Substitutions in an antibody Fv modelled against acyl carrier protein AcpP

AcpP is a small, acidic bacterial protein that carries growing acyl chains during fatty acid synthesis. The site considered here covers its C-terminal helix, a short helix before it and neighbouring loops. All structures and binding effects below were predicted by computer, and none were measured.

Target sequence: MSDTAERVKKIVIEHLGVDADKVTEQASFIDDLGADSLDTVELVMAFEEEFGVEIPDDAAETILTVGDAVKYIDKASA

Starting Fv: VH: EVQLVESGGNLVQPGGSLRLSCEVSGFTLSDHDMSWVRQAPGQGLEWLSIIDSWGFTYYAESVKDRFTISRPDSKNTLYLQMNSLRAEDTGTYFCARIFYKGGSGMDVWGQGTTVTVSS VL: DIQMTQSPSSLSASVGDRVTITCQASQDIFKWLNWYQQKPGKAPKLLIYGATNLETGVSSKFSGSGSGTHFTLTISSLQPEDIATYYCQQDLSNVMSFGGGTKVEIK

This is the structural model for those sequences.
């Protein structure tokens, strides 16, 4: 698991209160991890702060799984 | 010296199947996202599919359910299995490597392999 | 799906001219837009990524600008080796798309 993936997983566990073993790259925030629309907004903001990246609304809409978040963050990081 | 070499293009009848190969050298295939892109004669580029370094696959709507991208870990070869081929699938097929570093893009391309679908 | 509209579809210019090609996205793609050059009979070559970043080994005569839905590629001084078709491509997500291309010729 990459450094980005480990840091994303930690944020997801803390914000959603889910078991670590459920937070896989294919895990859907809504369908698998129980996030609601407010949770997804808060997760995006936490990702922006942790990684120093900008995630505009249209990009945020493409981030449906943990893996999607990791890939976007890697793309957006210098 | 990163290289991608496509092969397997051929003449096939409508409804037929074909498997394209993309052999890579100079990098570890499983560390990168990989893509297939095609170009019909005299036309523009059309993105077809991506397989990410995790093994997840994504497809253009035009080829979803007919094409399968794969990357067996033991072979340093990317594949595109094409089923139920149609005349509009005629074209040159490129494989490309995708990088992620302050952006993303298809930074290495093969030379292409030609598929002709005709009755 | 995100549609990418390039204009013009073709152009003809003189050696030394400044050439500008535009690309418009059907929705906001932030800065996740790439430009490619394809010479006849060859594979495409990445020129610009993330709207403005010059790929390694690409001439500084090429520059990109824009964000959101409207993007431009500029060739500062057109030369014969720049005869090619140029494509924009969005990669907001893993479902990508190319523009229709702009064929550039010397008159």
């Amino acid at each position: 698991m990459s450094d980005t993936a480990e840091r994303v997983k930690k944020i997801v566990i803390e914000h959603l209160g889910v078991d670590a073993d459920k937070v896989t790259e294919q895990a859907s925030f809504i369908d698998d991890l129980g996030a609601d629309s407010l949770d997804t907004v808060e997760l995006v903001m936490a990702f922006e702060e942790e990684f120093g990246v900008e995630i505009p609304d249209d990009a945020a809409e493409t981030i449906l799984t943990v893996g999607d978040a990791v890939k976007y963050i890697d793309k957006a990081s210098a | 010296e990163v290289q991608l070499v496509e092969s397997g293009g051929n003449l096939v009848q409508p409804g037929g199947s074909l498997r394209l190969s993309c052999e890579v050298s100079g990098f570890t295939l499983s560390d990168h996202d990989m893509s297939w892109v095609r170009q019909a004669p005299g036309q523009g580029l059309e993105w077809l599919s991506i397989i990410d370094s995790w093994g997840f696959t994504y497809y253009a709507e035009s080829v979803k359910d007919r094409f399968t991208i794969s990357r067996p870990d033991s072979k340093n070869t990317l594949y595109l299995q094409m089923n139920s081929l149609r005349a509009e699938d005629t074209g040159t097929y490129f494989c490309a490597r995708i990088f992620y570093k302050g952006g993303s893009g298809m930074d290495v391309w093969g030379q292409g392999t030609t598929v002709t679908v005709s009755s | 799906d995100i549609q990418m509209t390039q204009s013009p579809s073709s152009l003809s210019a003189s050696v030394g001219d400044r050439v500008t090609i535009t690309c418009q996205a059907s929705q906001d793609i932030f800065k996740w837009l790439n430009w490619y050059q394809q010479k006849p009979g060859k594979a495409p070559k990445l020129l610009i990524y993330g709207a403005t970043n010059l790929e390694t080994g690409v001439s500084s005569k090429f520059s990109g600008s824009g964000s959101g839905t409207h993007f431009t590629l500029t060739i500062s001084s057109l030369q014969p080796e720049d005869i090619a078709t140029y494509y924009c491509q969005q990669d907001l997500s893993n479902v990508m798309s190319f523009g229709g291309g702009t064929k550039v010729e010397i008159k």

Numbering runs sequentially along each chain. Antibody residues are labelled VH or VL, and unlabelled residues belong to AcpP. In the starting model, VH lay against Glu25, Gln26 and the stretch from Lys71 to Ser77, while VL reached from Glu54 and Pro56 across Thr62 to the C-terminal helix. Each round altered the baseline, meaning the best design up to that point.

1. VH Gly102Gln placed a long polar side chain in CDR-H3, where the glycine had made a backbone-to-backbone hydrogen bond with Ser77. The variant underperformed the starting design in silico and was dropped. The glutamine rested against Ala78, but the Ser77 bond was gone, and a new hydrogen bond from VH Tyr58 to Asp68 did not compensate. A side chain here probably kept the two backbones from meeting as before.

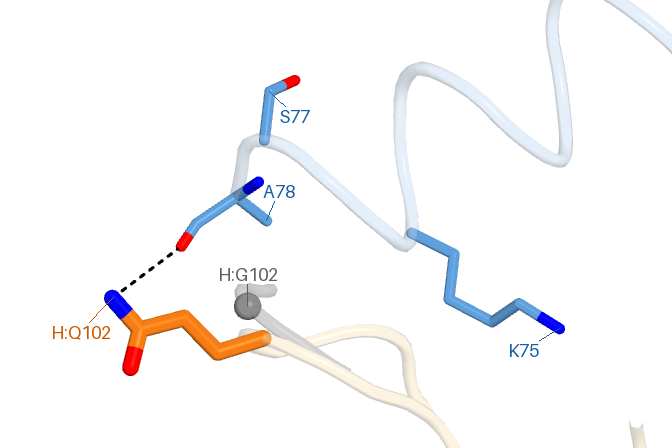
VH Gly102Gln near Lys75, Ser77 and Ala78, with the old residue in gray, the new one in orange and target residues in blue. Dashes in these pictures mark polar contacts in a single prediction; the description keeps to bonds found in a majority of the models.

2. VH Tyr100Arg + VL Phe30Ile exchanged two aromatics: the CDR-H3 tyrosine had lain against Lys71 and Lys75, and the CDR-L1 phenylalanine against Glu54 and Pro56. The pair outperformed the baseline in silico and was carried forward. The arginine still touched Lys71, and added a salt bridge to Asp74 and a backbone hydrogen bond with Lys75. The isoleucine settled on Pro56 and Ala59, while VL Leu92 let go of Asp58 and Ala59. Closer backbone pairing or a snugger nonpolar fit could have helped, but neither substitution was tested alone.

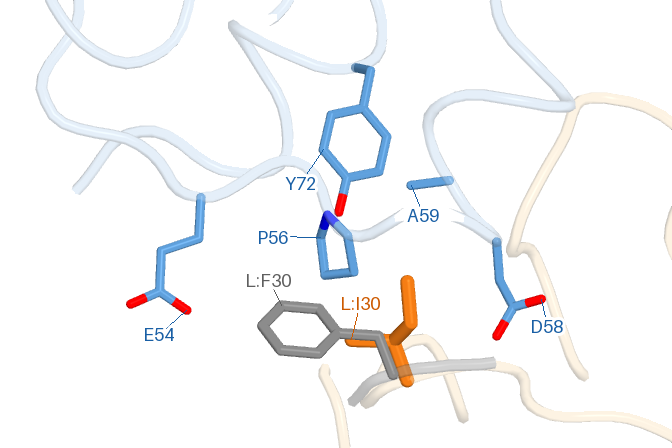
VL Phe30Ile with Glu54, Pro56, Asp58, Ala59 and Tyr72.

3. VH Tyr58Arg + VH Gly103Ala came next. The CDR-H2 tyrosine had only grazed Asp68 and Lys71, and the CDR-H3 glycine had been hydrogen-bonded to the Lys75 backbone. This design underperformed by a wide margin in silico. The arginine formed a salt bridge with Asp68, but the alanine hardly reached Lys75, and the backbone bonds from VH Arg100 to Lys75 and VH Gly102 to Ser77 also disappeared. The added methyl group may have distorted the loop, though the arginine's share is unknown.

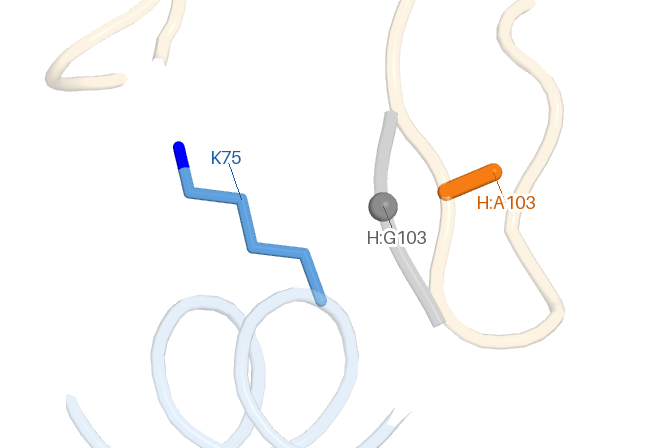
VH Gly103Ala beside Lys75.

4. VH Gly102Ala added just a methyl group to a residue whose backbone had bonded with those of Asp74 and Ser77 in the baseline. In silico, it underperformed badly. The alanine merely brushed Asp74 and Lys75, VH Arg100 lost its backbone bond to Lys75, and CDR-L1 loosened from Asp58 and Ala59. Together with round 1, this suggested that the loop needed either glycine's close approach or a backbone shape that other residues adopt poorly.

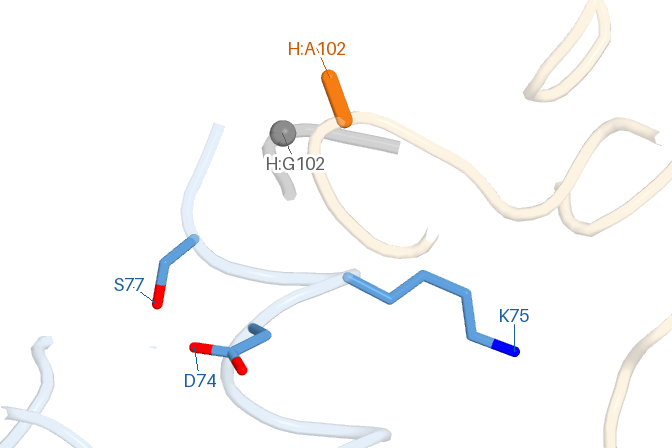
VH Gly102Ala with Asp74, Lys75 and Ser77.

5. VH Phe56Asp put a small acid in place of a CDR-H2 ring that had covered Glu25 and Gln26. It heavily underperformed the baseline in silico. The aspartate touched Gln26 and hydrogen-bonded to it, but lost Glu25. Further off, VH Arg100 gave up its Asp74 salt bridge and sat near the like-charged Lys75. The likely costs were the lost aromatic surface and a negative charge brought close to Glu25.

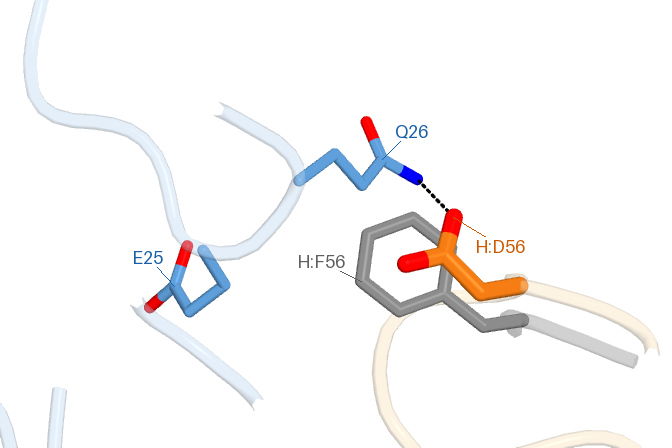
VH Phe56Asp with Glu25 and Gln26.

6. VH Tyr58Glu + VL Asp28Lys changed a tyrosine at the fringe of Asp68 and Lys71, and a CDR-L1 aspartate pressed against the similarly charged Asp58. The result matched the baseline in silico and was not kept. The glutamate found no lasting partner, and the lysine touched Asp58 without forming a salt bridge. Either removing the repulsion mattered little or the two substitutions offset each other.

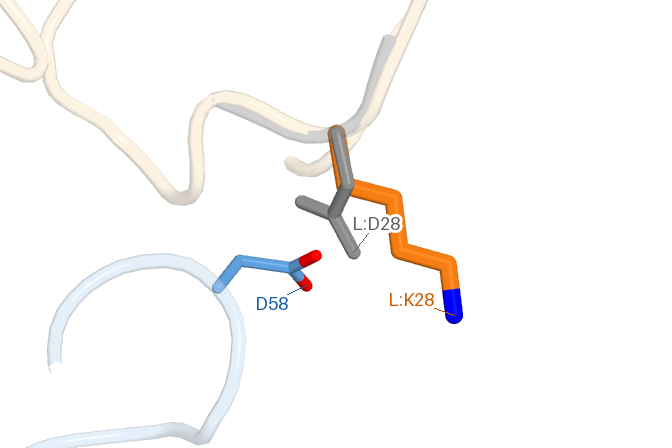
VL Asp28Lys beside Asp58.

7. VH Asp33Trp + VH Lys101Asn replaced a CDR-H1 aspartate that had formed a salt bridge with Lys71, and a CDR-H3 lysine that had leaned on Asp74. The combination severely underperformed in silico. No reliable binding arrangement emerged, so there were no new contacts to read. A bulky indole might have crowded the space around Lys71, but the loss of a positive charge near Asp74 could also have contributed.

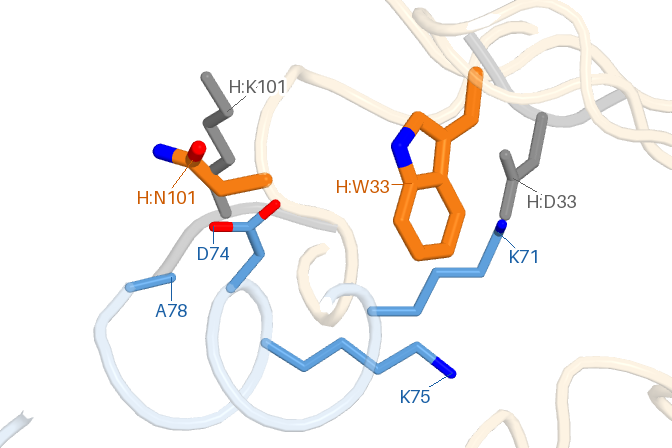
VH Asp33Trp + VH Lys101Asn with Lys71, Asp74, Lys75 and Ala78.

8. VH Tyr58Phe + VH Gly102Asp removed the hydroxyl from the tyrosine bordering Asp68 and Lys71, and made an acid of the glycine paired with Asp74 and Ser77. This variant greatly underperformed in silico. The phenylalanine had no stable contact, while the aspartate kept the Ser77 bond and touched Ala78 but lost Asp74. VH Arg100 lost its bonds to Asp74 and Lys75, and VL Asn94 its bond to Lys71. Crowding and repulsion near Asp74 were plausible causes, though the missing hydroxyl could not be ruled out.

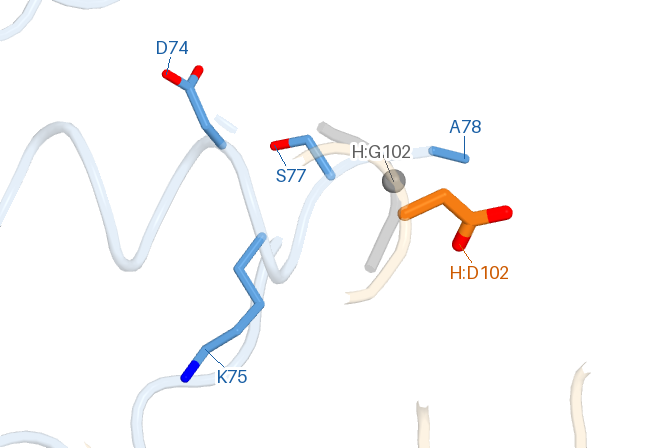
VH Gly102Asp with Asp74, Lys75, Ser77 and Ala78.

9. VH Arg100Asn + VH Gly103Arg moved the arginine along CDR-H3. In its old place it had engaged Lys71, Asp74 and Lys75, while the glycine had bonded to the Lys75 backbone. In silico, the design underperformed by a long way. The asparagine held no consistent contact and the new arginine only skimmed Ala78. The bonds from VH Gly102 to Ser77 and VL Leu92 to Lys75 vanished too, suggesting that the fit around the end of the helix had come apart.

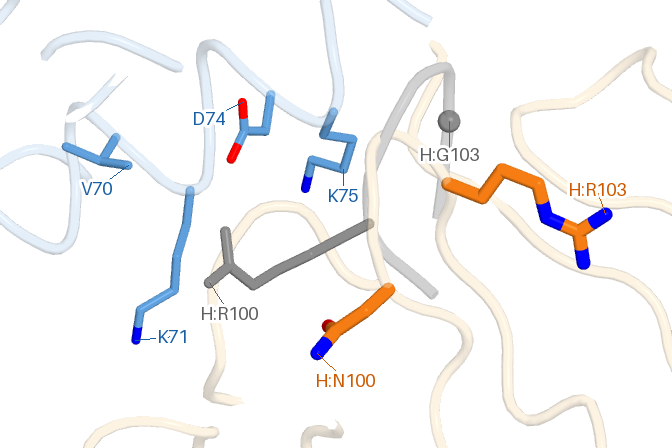
VH Arg100Asn + VH Gly103Arg with Val70, Lys71, Asp74 and Lys75.

10. VL Asp28Phe put an uncharged ring where the aspartate had sat against Asp58. It underperformed the baseline in silico. The phenylalanine also lay on Asp58, and across the interface VH Asp52 no longer packed against Lys71. The contacts offered no clear explanation, but as in round 6, removing an apparent charge conflict brought no net gain.

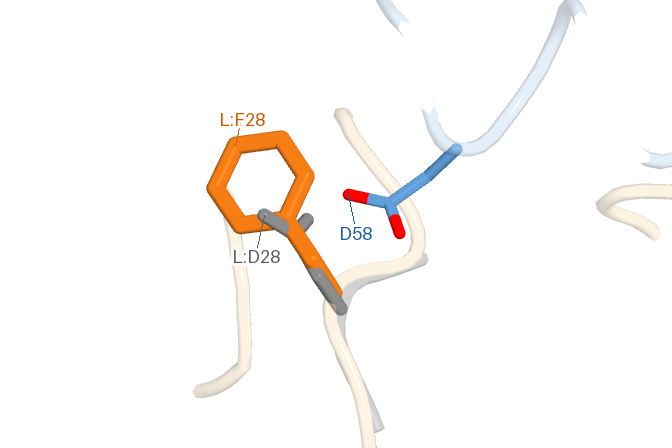
VL Asp28Phe beside Asp58.

11. VH Arg100Thr shortened the residue that had touched Lys71, formed a salt bridge with Asp74 and bonded to the Lys75 backbone. The variant performed on a par with the baseline in silico, and the arginine stayed. Threonine retained only the backbone bond. The salt bridge therefore seemed dispensable, which made it a doubtful explanation for the gain in round 2.

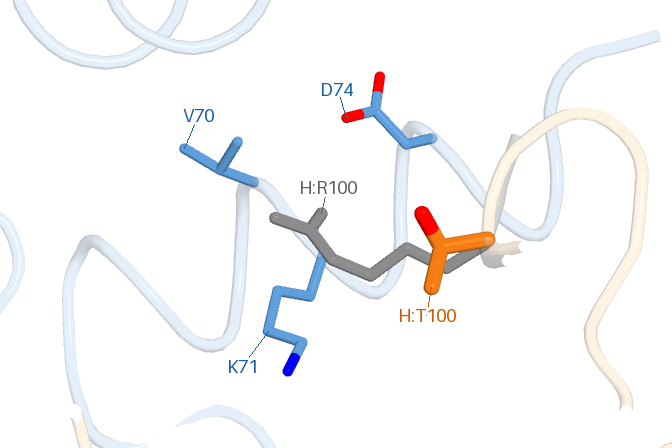
VH Arg100Thr with Val70, Lys71 and Asp74.

12. VL Ser93Tyr enlarged a small CDR-L3 residue that had rested on Thr62. In silico, this substitution underperformed. The tyrosine touched Thr62 without gaining another partner, and VH Asp33 lost its salt bridge with Lys71. The ring may have nudged the neighbouring loops, although these contact changes alone did not establish the cause.

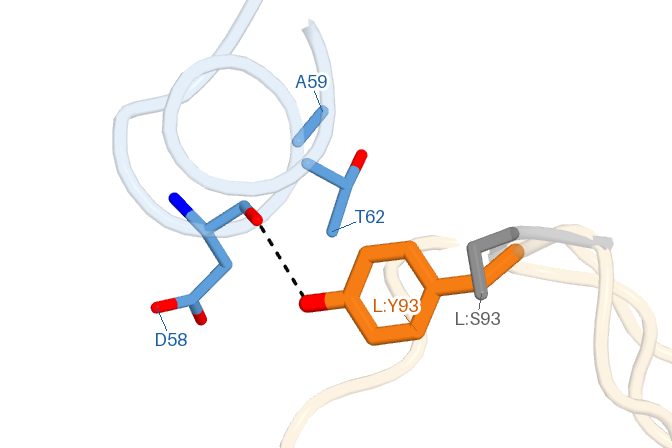
VL Ser93Tyr with Asp58, Ala59 and Thr62.

13. VH Arg100Phe + VL Trp32Tyr altered both the arginine spanning Lys71, Asp74 and Lys75 and a CDR-L1 tryptophan that had hydrogen-bonded to Tyr72 while packing on Tyr72, Lys75 and Ala76. The pair drastically underperformed in silico, and the complex could not be modelled with confidence. Since VH position 100 had accepted tyrosine and threonine, the loss of the broad indole was the likelier cause, but it was not isolated.

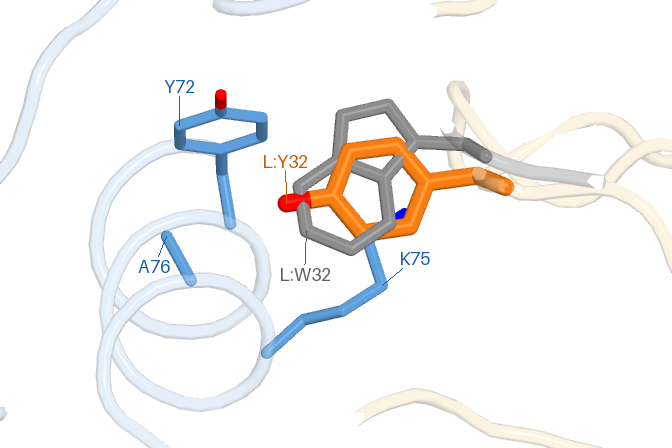
VL Trp32Tyr with Tyr72, Lys75 and Ala76.

14. VH Gly102Lys + VH Gly103Ala gave side chains to both glycines, whose backbones had paired with Asp74, Lys75 and Ser77. The design underperformed sharply in silico. The lysine scarcely reached Ala78, and the alanine touched Lys75 without the hydrogen bond. VH Arg100 lost its backbone bond to Lys75, and VH Ser104 came away from that residue. The loop apparently could no longer follow the target's backbone.

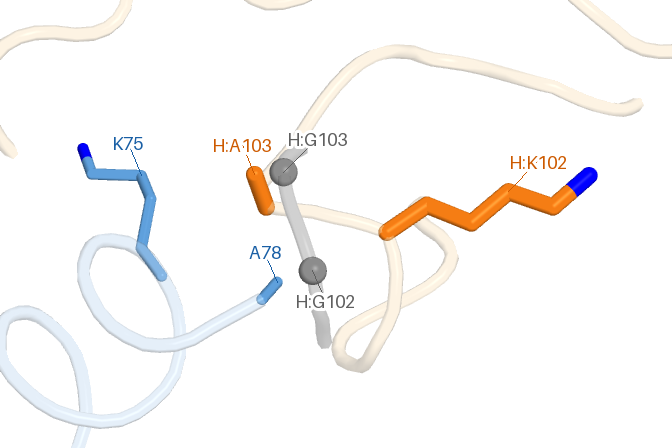
VH Gly102Lys + VH Gly103Ala with Lys75 and Ala78, the old binder laid onto the new pose.

15. VL Asn94Thr swapped a CDR-L3 amide, which had hydrogen-bonded to Lys71, for a branched side chain with a hydroxyl. It outperformed the baseline in silico and replaced it. Threonine kept the bond to Lys71, and VH Tyr58 now hydrogen-bonded to that lysine too, while the VH Asp33 salt bridge was lost. The compact side chain may have allowed a better arrangement of polar groups around Lys71.

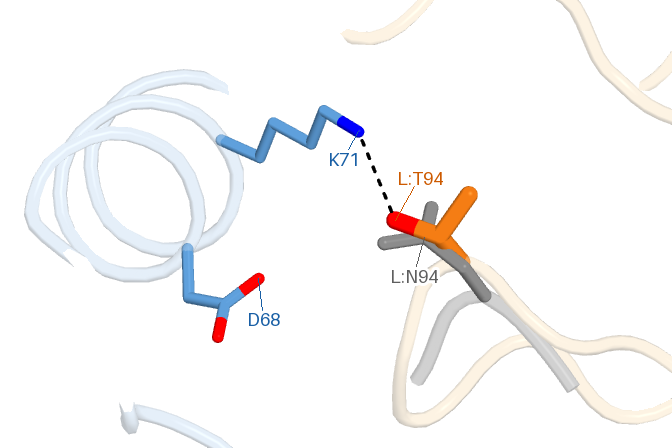
VL Asn94Thr with Asp68 and Lys71.

16. VH Arg100Lys + VL Leu92Tyr changed the arginine contacting Lys71, Asp74 and Lys75, along with a CDR-L3 leucine that had packed on Thr62 and made a backbone hydrogen bond to Lys75. This combination substantially underperformed the new baseline in silico and gave no dependable pose. Lysine preserved the charge at a fairly tolerant position, so crowding by the tyrosine seemed the more probable, though unproven, cause.

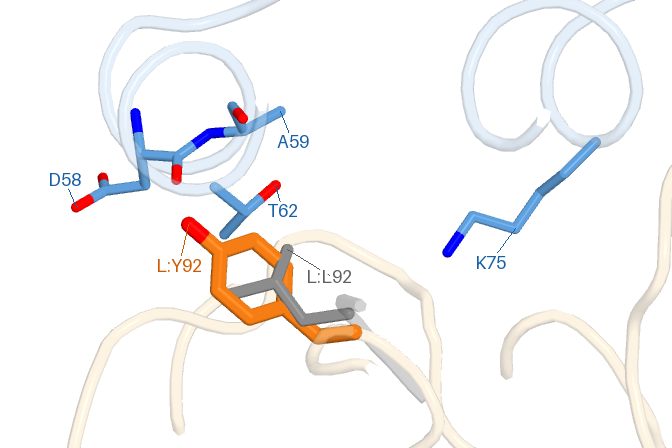
VL Leu92Tyr with Asp58, Ala59, Thr62 and Lys75, the variant laid onto the earlier design's pose.

17. VH Asp33Glu + VH Gly103Met lengthened an aspartate that by then only grazed Lys71, and replaced the glycine bonded to the Lys75 backbone. In silico, the variant underperformed by a large margin, with no trustworthy placement on AcpP. Methionine may have disrupted CDR-H3, in keeping with the other designs that lost this glycine, but the glutamate's effect could not be separated.

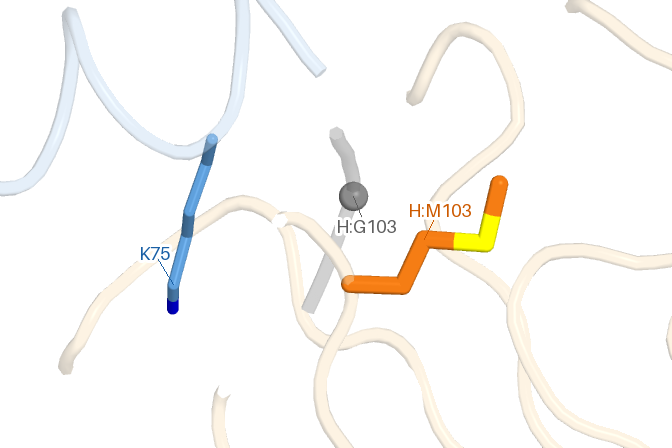
VH Gly103Met beside Lys75.

The best design was the one from round 15, carrying VH Tyr100Arg + VL Phe30Ile + VL Asn94Thr. It far outperformed the starting Fv in silico, and its interface was predicted with confidence.

Final Fv: VH: EVQLVESGGNLVQPGGSLRLSCEVSGFTLSDHDMSWVRQAPGQGLEWLSIIDSWGFTYYAESVKDRFTISRPDSKNTLYLQMNSLRAEDTGTYFCARIFRKGGSGMDVWGQGTTVTVSS VL: DIQMTQSPSSLSASVGDRVTITCQASQDIIKWLNWYQQKPGKAPKLLIYGATNLETGVSSKFSGSGSGTHFTLTISSLQPEDIATYYCQQDLSTVMSFGGGTKVEIK

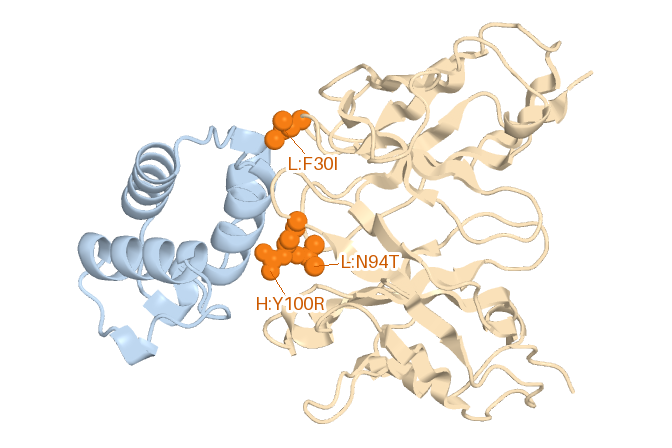
The final complex, with AcpP in pale blue, the Fv in pale orange and the side chains that differ from the start as orange spheres.

The predictions favored a binder that fitted closely around the end of AcpP's C-terminal helix, pairing backbone to backbone with Asp74, Lys75 and Ser77. That called for glycine at VH 102 and probably at VH 103, which was only ever changed alongside another residue. VH 100 accepted arginine or threonine, both of which kept the backbone bond to Lys75.

Around Lys71, the models favored polar partners: VH Asp52 for a salt bridge, and VL Thr94 and VH Tyr58 for hydrogen bonds. Aromatic packing came from VH Trp54 against Glu25, Gly67, Val70 and Lys71, VH Phe56 over Glu25 and Gln26, and VL Trp32 against Tyr72, Lys75 and Ala76. Modest side chains covered the rest, with VL Ile30 on Pro56 and Ala59, and VL Leu92 and VL Ser93 on Thr62.

The predictions argued against side chains on the CDR-H3 glycine pair, an acid at VH 56, and large rings at VL 28, VL 93 and possibly VL 92. They also gave little reason to chase charge pairs on this acidic target, since extra salt bridges or relieved repulsion did not reliably improve predicted binding.